# A nanobody against a bacterial helix-turn-helix protein

A leucine projects from one helix of our target, a bacterial HTH cro/C1-type domain-containing protein, and the starting nanobody cups it in nonpolar side chains. Every structure and outcome here is a computed prediction, and none comes from an assay.

The target: MHISYKPLWHTLLERDMRKEDLRLAAGMTTNMIANMSKEGKHISMDTLARICETLNCEITDVIELVPDEPTSAGGKEHERTETKNKGKRN

The starting nanobody: QVQLVESGGGLVQPGGSLRLSCAASGFAISDHIMSWVRQAPGEGFEWVSSILRNGKADDGDSAKGRFTTSRDDAKNTLYLQMSNLQPEDTGVYYCATLGPTDPYGGRLSWGQGTQVTVSS

Structure prediction before any mutation:
């Protein structure tokens, strides 16, 4: 399971609100906004609470839990090229 | 109507101090997160600081240790006390908040700004 910020982006769209408007209203850096689109980078619980307070919304309007992809989800071209394969794995 | 008016900017020498004010009308600033935002010429907007509904301030990296954000709920006015100003603090300073009601949707409300110029 991993965190997705897709609900937040939908909330902004519904309100005709740019990411920049949220960033400035909630007191965030450009790097914090950019990190919400990157794997393994997340906002603090305090920042999450501030977003909810700023937007007057619920946690479920900001984040959701998403299942990880099955085995080999990260097995795009670079995963394949990483392992030259000794013939036993897949 | 909702209005925000920044004031208190000016020309100061490096190391100097200024106090900015933001007079609000049409809504109570204590009901909102209020932010200070600045823009240097030719650059994007930088978040400076915010004051939460409970009165606690949260500072951006540029403000920590030098700027103090406060508000006077009776005067409906937000303040930014700036000290040890440097040339990189030069820019137009705005107070900002998301609209207080549905008429503003998700749009940021801000004033015309006040110019701060720090030069030696």
């Amino acid at each position: 399971m991993h965190i997705s910020y897709k609900p937040l982006w939908h909330t902004l769209l519904e309100r005709d609100m740019r990411k920049e408007d949220l960033r400035l209203a909630a007191g965030m850096t450009t790097n914090m906004i950019a990190n919400m689109s990157k794997e393994g980078k997340h906002i603090s619980m305090d920042t999450l609470a501030r977003i909810c307070e700023t937007l007057n919304c619920e946690i479920t309007d900001v984040i959701e839990l998403v299942p990880d992809e099955p085995t080999s989800a990260g097995g795009k071209e670079h995963e394949r090229t990483e392992t030259k394969n000794k013939g036993k794995r897949n | 109507q909702v209005q925000l008016v920044e004031s208190g900017g000016g020309l100061v020498q490096p190391g100097g101090s200024l106090r900015l004010s933001c007079a609000a009308s049409g809504f109570a600033i204590s009901d909102h997160i209020m932010s200070w935002v600045r823009q240097a010429p030719g650059e994007g907007f930088e978040w400076v600081s915010s004051i939460l509904r409970n009165g606690k301030a949260d500072d951006g990296d540029s403000a920590k240790g030098r700027f103090t954000t406060s508000r006077d709920d009776a005067k409906n006015t937000l303040y930014l006390q700036m000290s040890n100003l440097q040339p990189e603090d030069t820019g137009v300073y705005y107070c900002a908040t998301l609209g207080p009601t549905d008429p503003y949707g998700g749009r940021l409300s801000w004033g015309q700004g006040t110019q701060v110029t720090v030069s030696s």

Numbering runs sequentially along each chain. That leucine is target L24, surrounded by binder V37, F45, L108 and W110. Replacements are always in the binder, and each design is built on and compared with the incumbent, the best so far.

Design 1. We begin with S35Y+L98Y. In CDR1, S35 grazes target L24 and A25; in CDR3, L98 rests against target M17 and A25. Predicted affinity falls sharply, and we keep the starting design. The model cannot place the variant reliably, perhaps because two aromatic rings crowd the space around target A25.

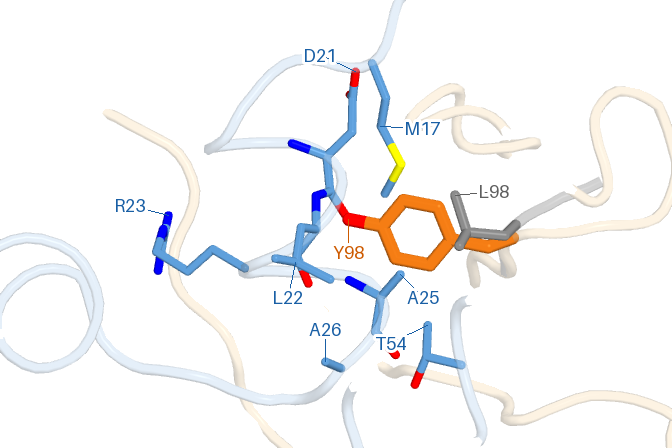
L98Y is laid onto the earlier pose near target M17 and A25, with the old side chain gray, the new one orange and target residues blue. Each close-up shows one of several predicted models, with close polar atoms joined by dashes; some don't hold up in repeat predictions, and the text doesn't count them.

Design 2. S35G+L98P+G106P changes the same pair plus CDR3's G106, which brushes target R15, M17 and D21. The combination is predicted to be very damaging, and no dependable complex emerges. Proline restricts the backbone, so two of them may distort the loop.

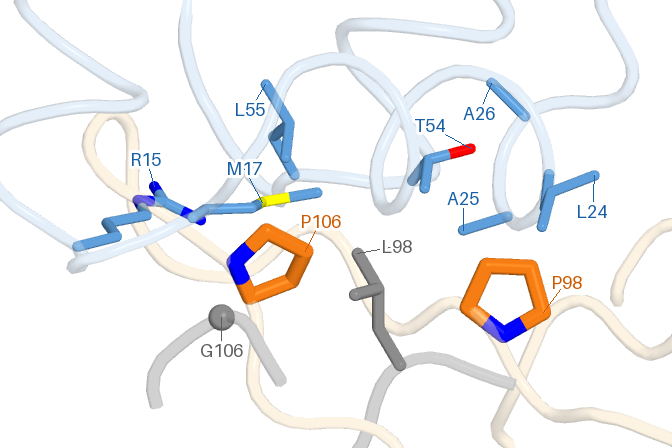
G106P and L98P are overlaid on the earlier pose beside target R15, M17 and A25.

Design 3. D58S+L98D+G106Y alters both CDR3 sites and CDR2's D58, which forms a salt bridge with target R50. By the model, this variant is far less likely to bind. Its placement is uncertain, but a charge facing nonpolar target M17 and A25 is a plausible cost.

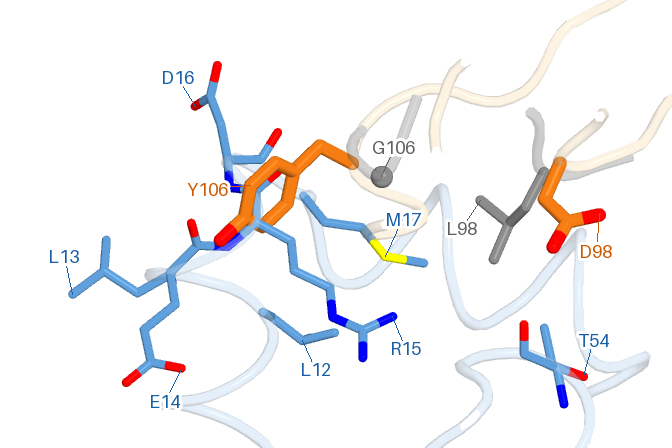
G106Y and L98D appear on the earlier pose with target R15, D16 and M17.

Design 4. S50N+D58E+L98S takes in CDR2's S50, which has no lasting contact, along with the salt-bridging D58 and nonpolar L98. The set is predicted to be strongly deleterious, leaving the binding mode unresolved. Glutamate keeps the charge at 58, whereas serine probably covers target M17 poorly.

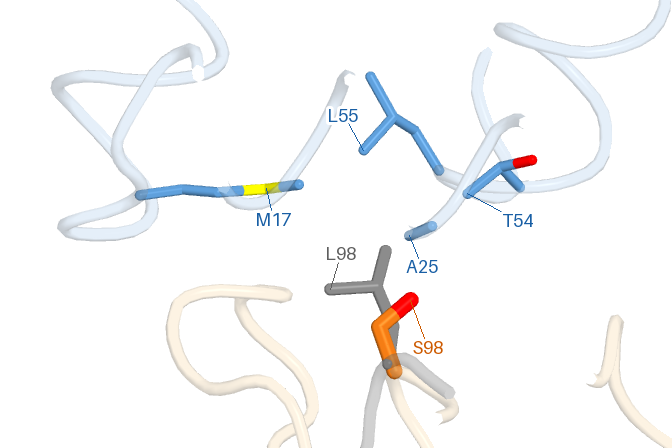
L98S is superimposed on the earlier pose near target M17 and A25.

Design 5. S35W+L98I revisits the two residues that meet target A25. Predicted affinity drops steeply, with no trustworthy arrangement of the chains. Isoleucine is the milder change, so I suspect the bulky tryptophan, though neither is tested alone.

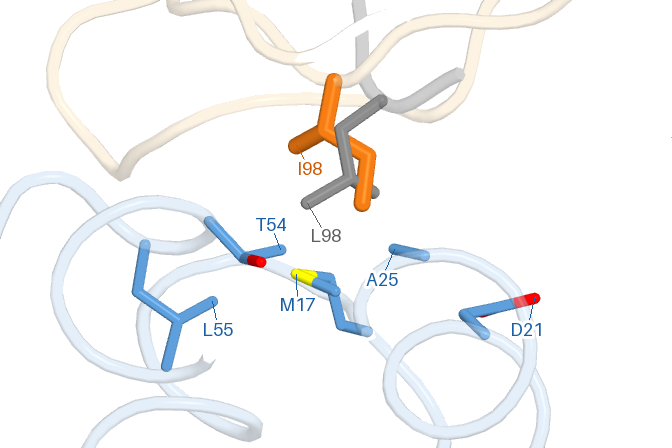
L98I is shown with target M17, A25 and T54.

Design 6. D58T+L98Q+G106R replaces the partner of target R50 and both CDR3 neighbors of target M17. This is predicted to be very harmful, and the model settles on no convincing complex. Glutamine brings polarity to a greasy patch, and the arginine may be repelled by target R15.

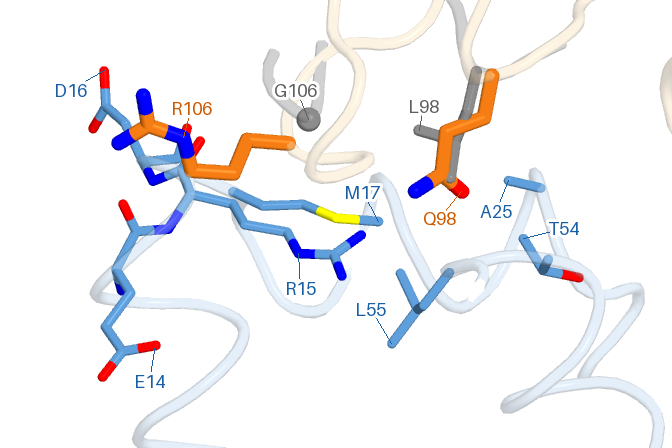
L98Q and G106R are laid onto the earlier pose near target R15 and M17.

Design 7. Now comes I33S+S35R+R53N+G106L. In CDR1, I33 leans on target E53 and T54; in CDR2, R53 hydrogen-bonds to the backbone of target E53; S35 and G106 touch only lightly. The variant is much less likely to bind, by the model. Without a credible complex, we cannot separate lost contacts from added bulk.

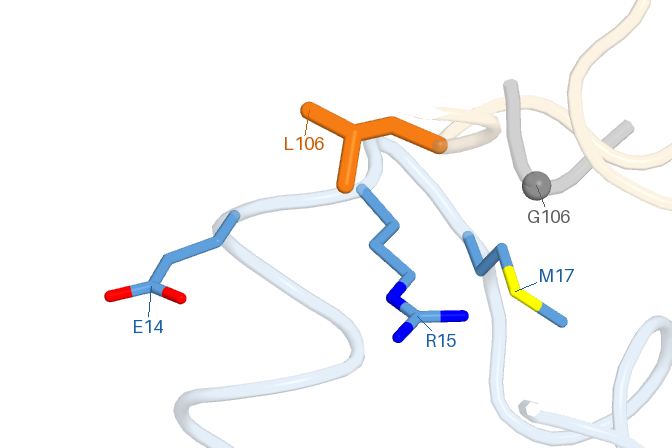
G106L is shown beside target E14, R15 and M17.

Design 8. S35A+R53T+L98E+G106S changes the two light contacts, the hydrogen-bond donor R53 and the nonpolar L98. A large fall in affinity is predicted, and the docking is unreliable. Glutamate against target M17 and A25 is one suspect among several.

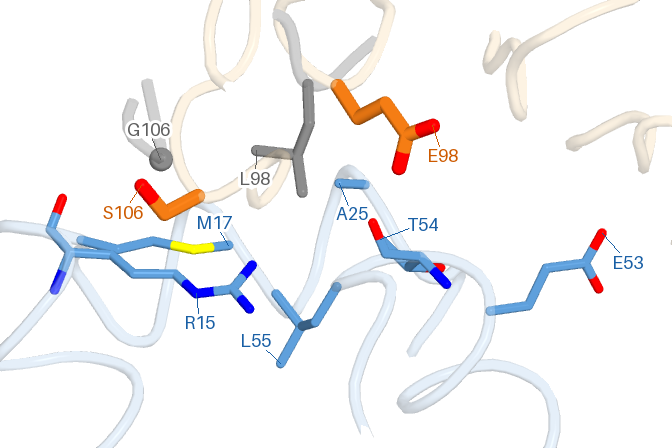
L98E and G106S are overlaid on the earlier pose with target R15, M17 and A25.

Design 9. I33L+L52W pairs I33, against target E53 and T54, with CDR2's L52, which makes no regular contact. The pair is predicted to be neutral, so the incumbent stays. L33 lies against target R50 and E53, and W52 covers both plus target A49. Binder S35 and R53 gain hydrogen bonds to the backbone of target A25 and to target E53, respectively. There seems to be room here, but the extra contacts bring no evident benefit.

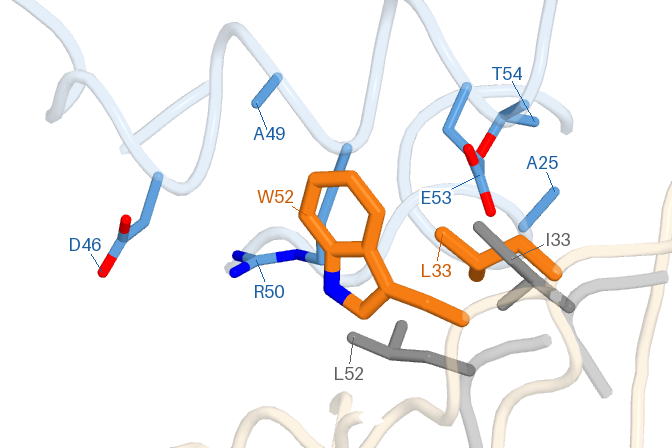
I33L and L52W are shown with target A49, R50 and E53.

Design 10. L52F+L98E changes the idle L52 and the leucine against target M17 and A25. The model predicts severe damage and finds no reliable placement. Since a larger ring at 52 is tolerated in design 9, the charge at 98 is the likelier cause.

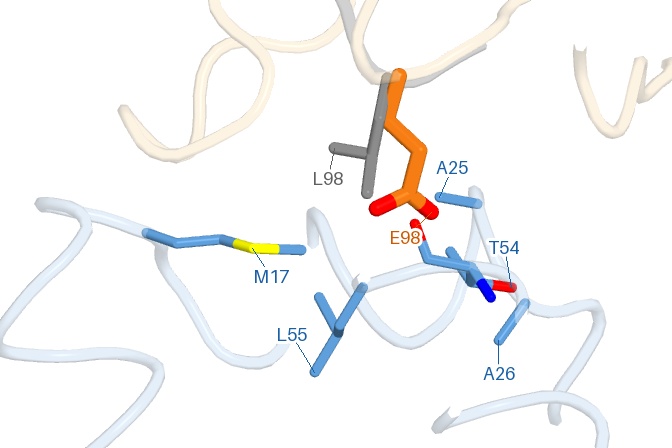
L98E is superimposed on the earlier pose near target M17 and A25.

Design 11. S50G+R53K+D58L+L98F alters the noncontacting S50, the partners of target E53 and R50, and the leucine beside target M17. Predicted affinity falls. The complex is too uncertain to explain why, though leucine at 58 can form neither a salt bridge nor a side-chain hydrogen bond.

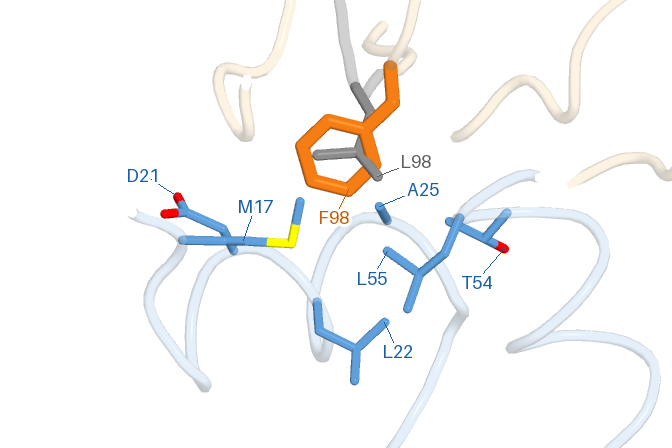
L98F is shown among target M17, D21 and A25.

Design 12. In S50D+L52W+D58F+G106R, the first two old residues make no consistent contact, D58 pairs with target R50, and G106 skims target R15, M17 and D21. The set is predicted to be highly deleterious and yields no believable complex. W52 is tolerated in design 9, which points toward the other replacements or their combination.

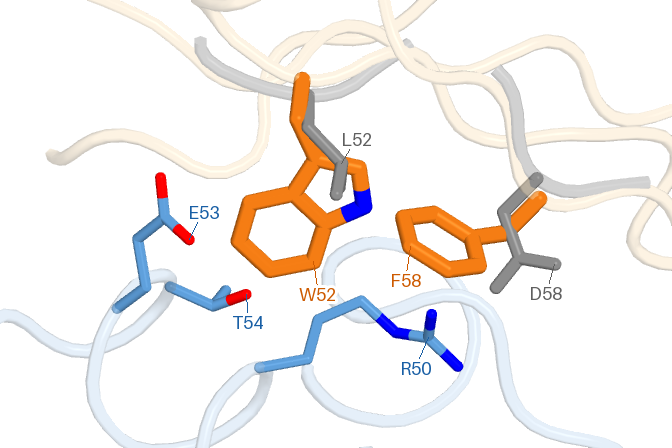
L52W and D58F are laid onto the earlier pose beside target R50, E53 and T54.

Design 13. R53Q+L108I changes the donor to the backbone of target E53 and a CDR3 leucine lying on target L24 and A25. By the model, binding becomes less likely, and the orientation is unclear. Losing a positive charge near target E53 could matter, as could reshaping the cup around target L24.

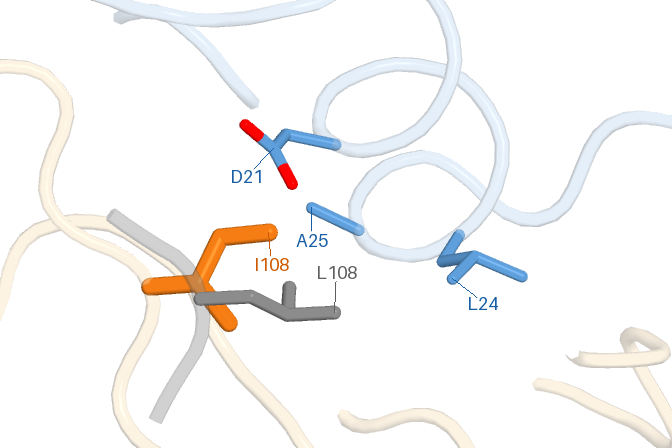
L108I is shown with target D21, L24 and A25.

Design 14. Y104N+G106A stays within CDR3, where Y104 has no persistent contact and G106 brushes target R15, M17 and D21. Predicted affinity rises sharply, making this the incumbent. A106 now nestles against target M17, while N104 remains out of contact. A methyl group may fill a small gap and steady the loop, but the replacement at 104 could also contribute.

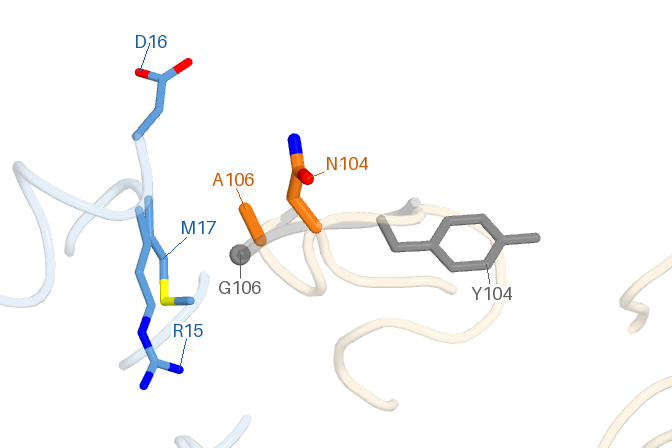
G106A and Y104N are shown near target R15, D16 and M17.

Design 15. Next is I33L+L52M+D58Y. In the incumbent, I33 meets target E53 and T54, L52 now touches target R50 and E53, and D58 salt-bridges target R50. The trio is predicted to be advantageous and is carried forward. L33 and M52 lie along target R50 and E53, with M52 reaching target A49. Y58 rests on target D46 and R50 and hydrogen-bonds to D46. Covering the carbon stems of these charged residues, with a new polar bond, may outweigh the lost salt bridge.

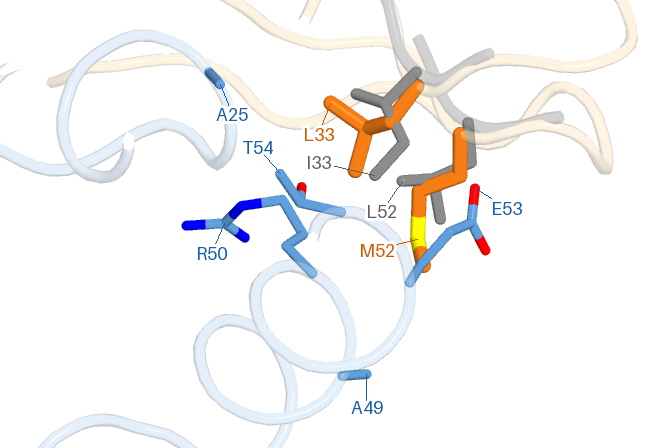
I33L and L52M are shown against target A49, R50 and E53.

Design 16. S50N+Y58S+L98F starts from an S50 that grazes target A25 to G27 and R50, a Y58 holding target D46 and R50, and an L98 touching target M17, A25 and T54. The set is predicted to be very harmful and is dropped. N50 hydrogen-bonds to the backbone of target A26, S58 bonds to target R50, F98 also reaches target D21, and binder K56 salt-bridges target D46. However, binder S35 loses a hydrogen bond to the backbone of target L24. The new contacts apparently cannot offset that, the missing tyrosine ring or possible crowding at 98.

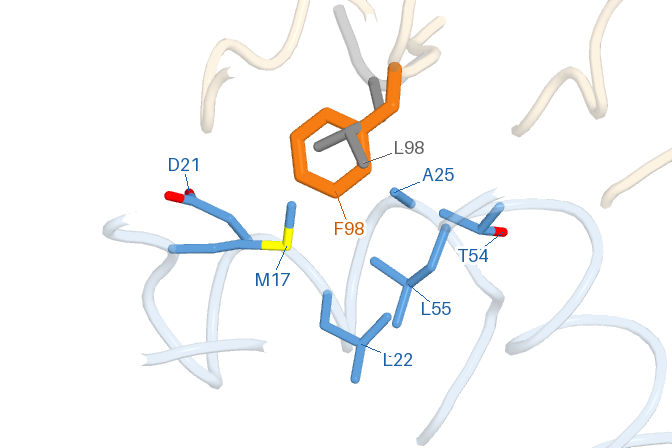
F98, from L98F, is shown beside target M17, D21, A25 and T54.

Design 17. L98V+G99I+P100I+R107Y reworks CDR3. L98 touches target M17, A25 and T54, while G99 and P100 make no regular contact. R107 binds target D16 by a salt bridge and a backbone hydrogen bond, but sits near the like-charged target R18. The change is predicted to be beneficial, and we adopt it. V98 keeps target M17 and T54, I100 grazes target R15, T54 and L55, and I99 and Y107 make no lasting contact. Binder A106 shifts from target M17 to R15, forming a backbone-to-backbone hydrogen bond, and binder S35 loses its bond to target L24. A reseated loop and relief of charge repulsion may explain the gain, though no replacement is isolated.

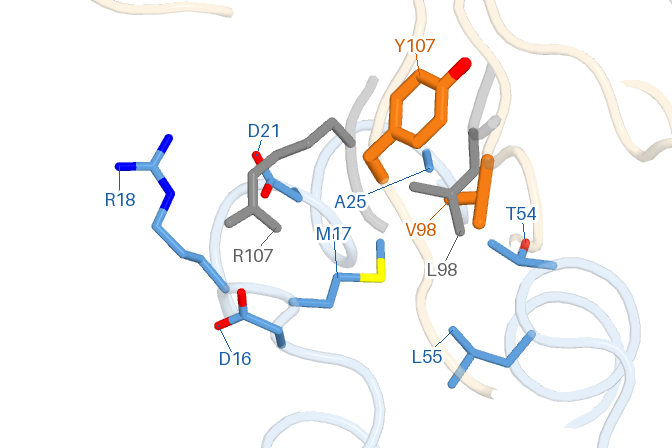
L98V and R107Y are shown with target D16, M17, R18 and T54.

Design 17 is the overall best, with a confidently modelled interface and far higher predicted affinity than the start. It carries I33L+L52M+D58Y+L98V+G99I+P100I+Y104N+G106A+R107Y.

Its sequence: QVQLVESGGGLVQPGGSLRLSCAASGFAISDHLMSWVRQAPGEGFEWVSSIMRNGKAYDGDSAKGRFTTSRDDAKNTLYLQMSNLQPEDTGVYYCATVIITDPNGAYLSWGQGTQVTVSS

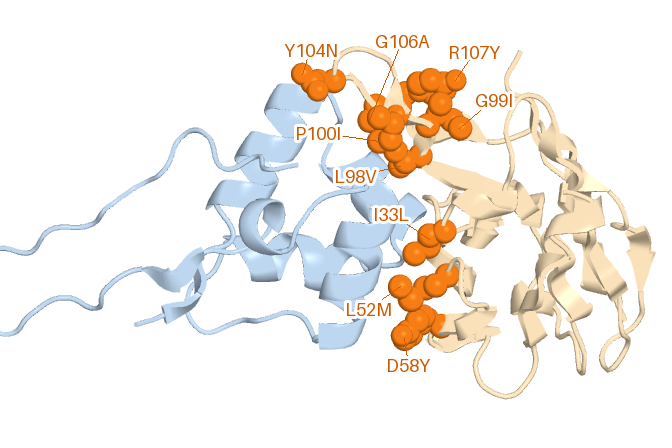
The final complex has the target in pale blue and the binder in pale orange, with side chains that differ from the start as orange spheres.

So what does this target want? The predictions favor a nonpolar cup for target L24, made of binder V37, F45, L108 and W110, with binder W47 against target G27 and M28. Along target D46 to E53, they favor leucine at binder position 33, methionine at 52, a hydrogen-bonding tyrosine at 58, and arginine at 53, which ends up salt-bridged to target E53.

Around target R15, M17 and A25, the favored binder side chains are modest in size: serine at 35, bonded to the backbone of target A25, valine or leucine at 98, and alanine at 106. The predictions argue against bulk at 35 and 106, against charged, polar or aromatic residues at 98, and against proline at 98 and 106. Each of those warnings rests on replacements made in combination.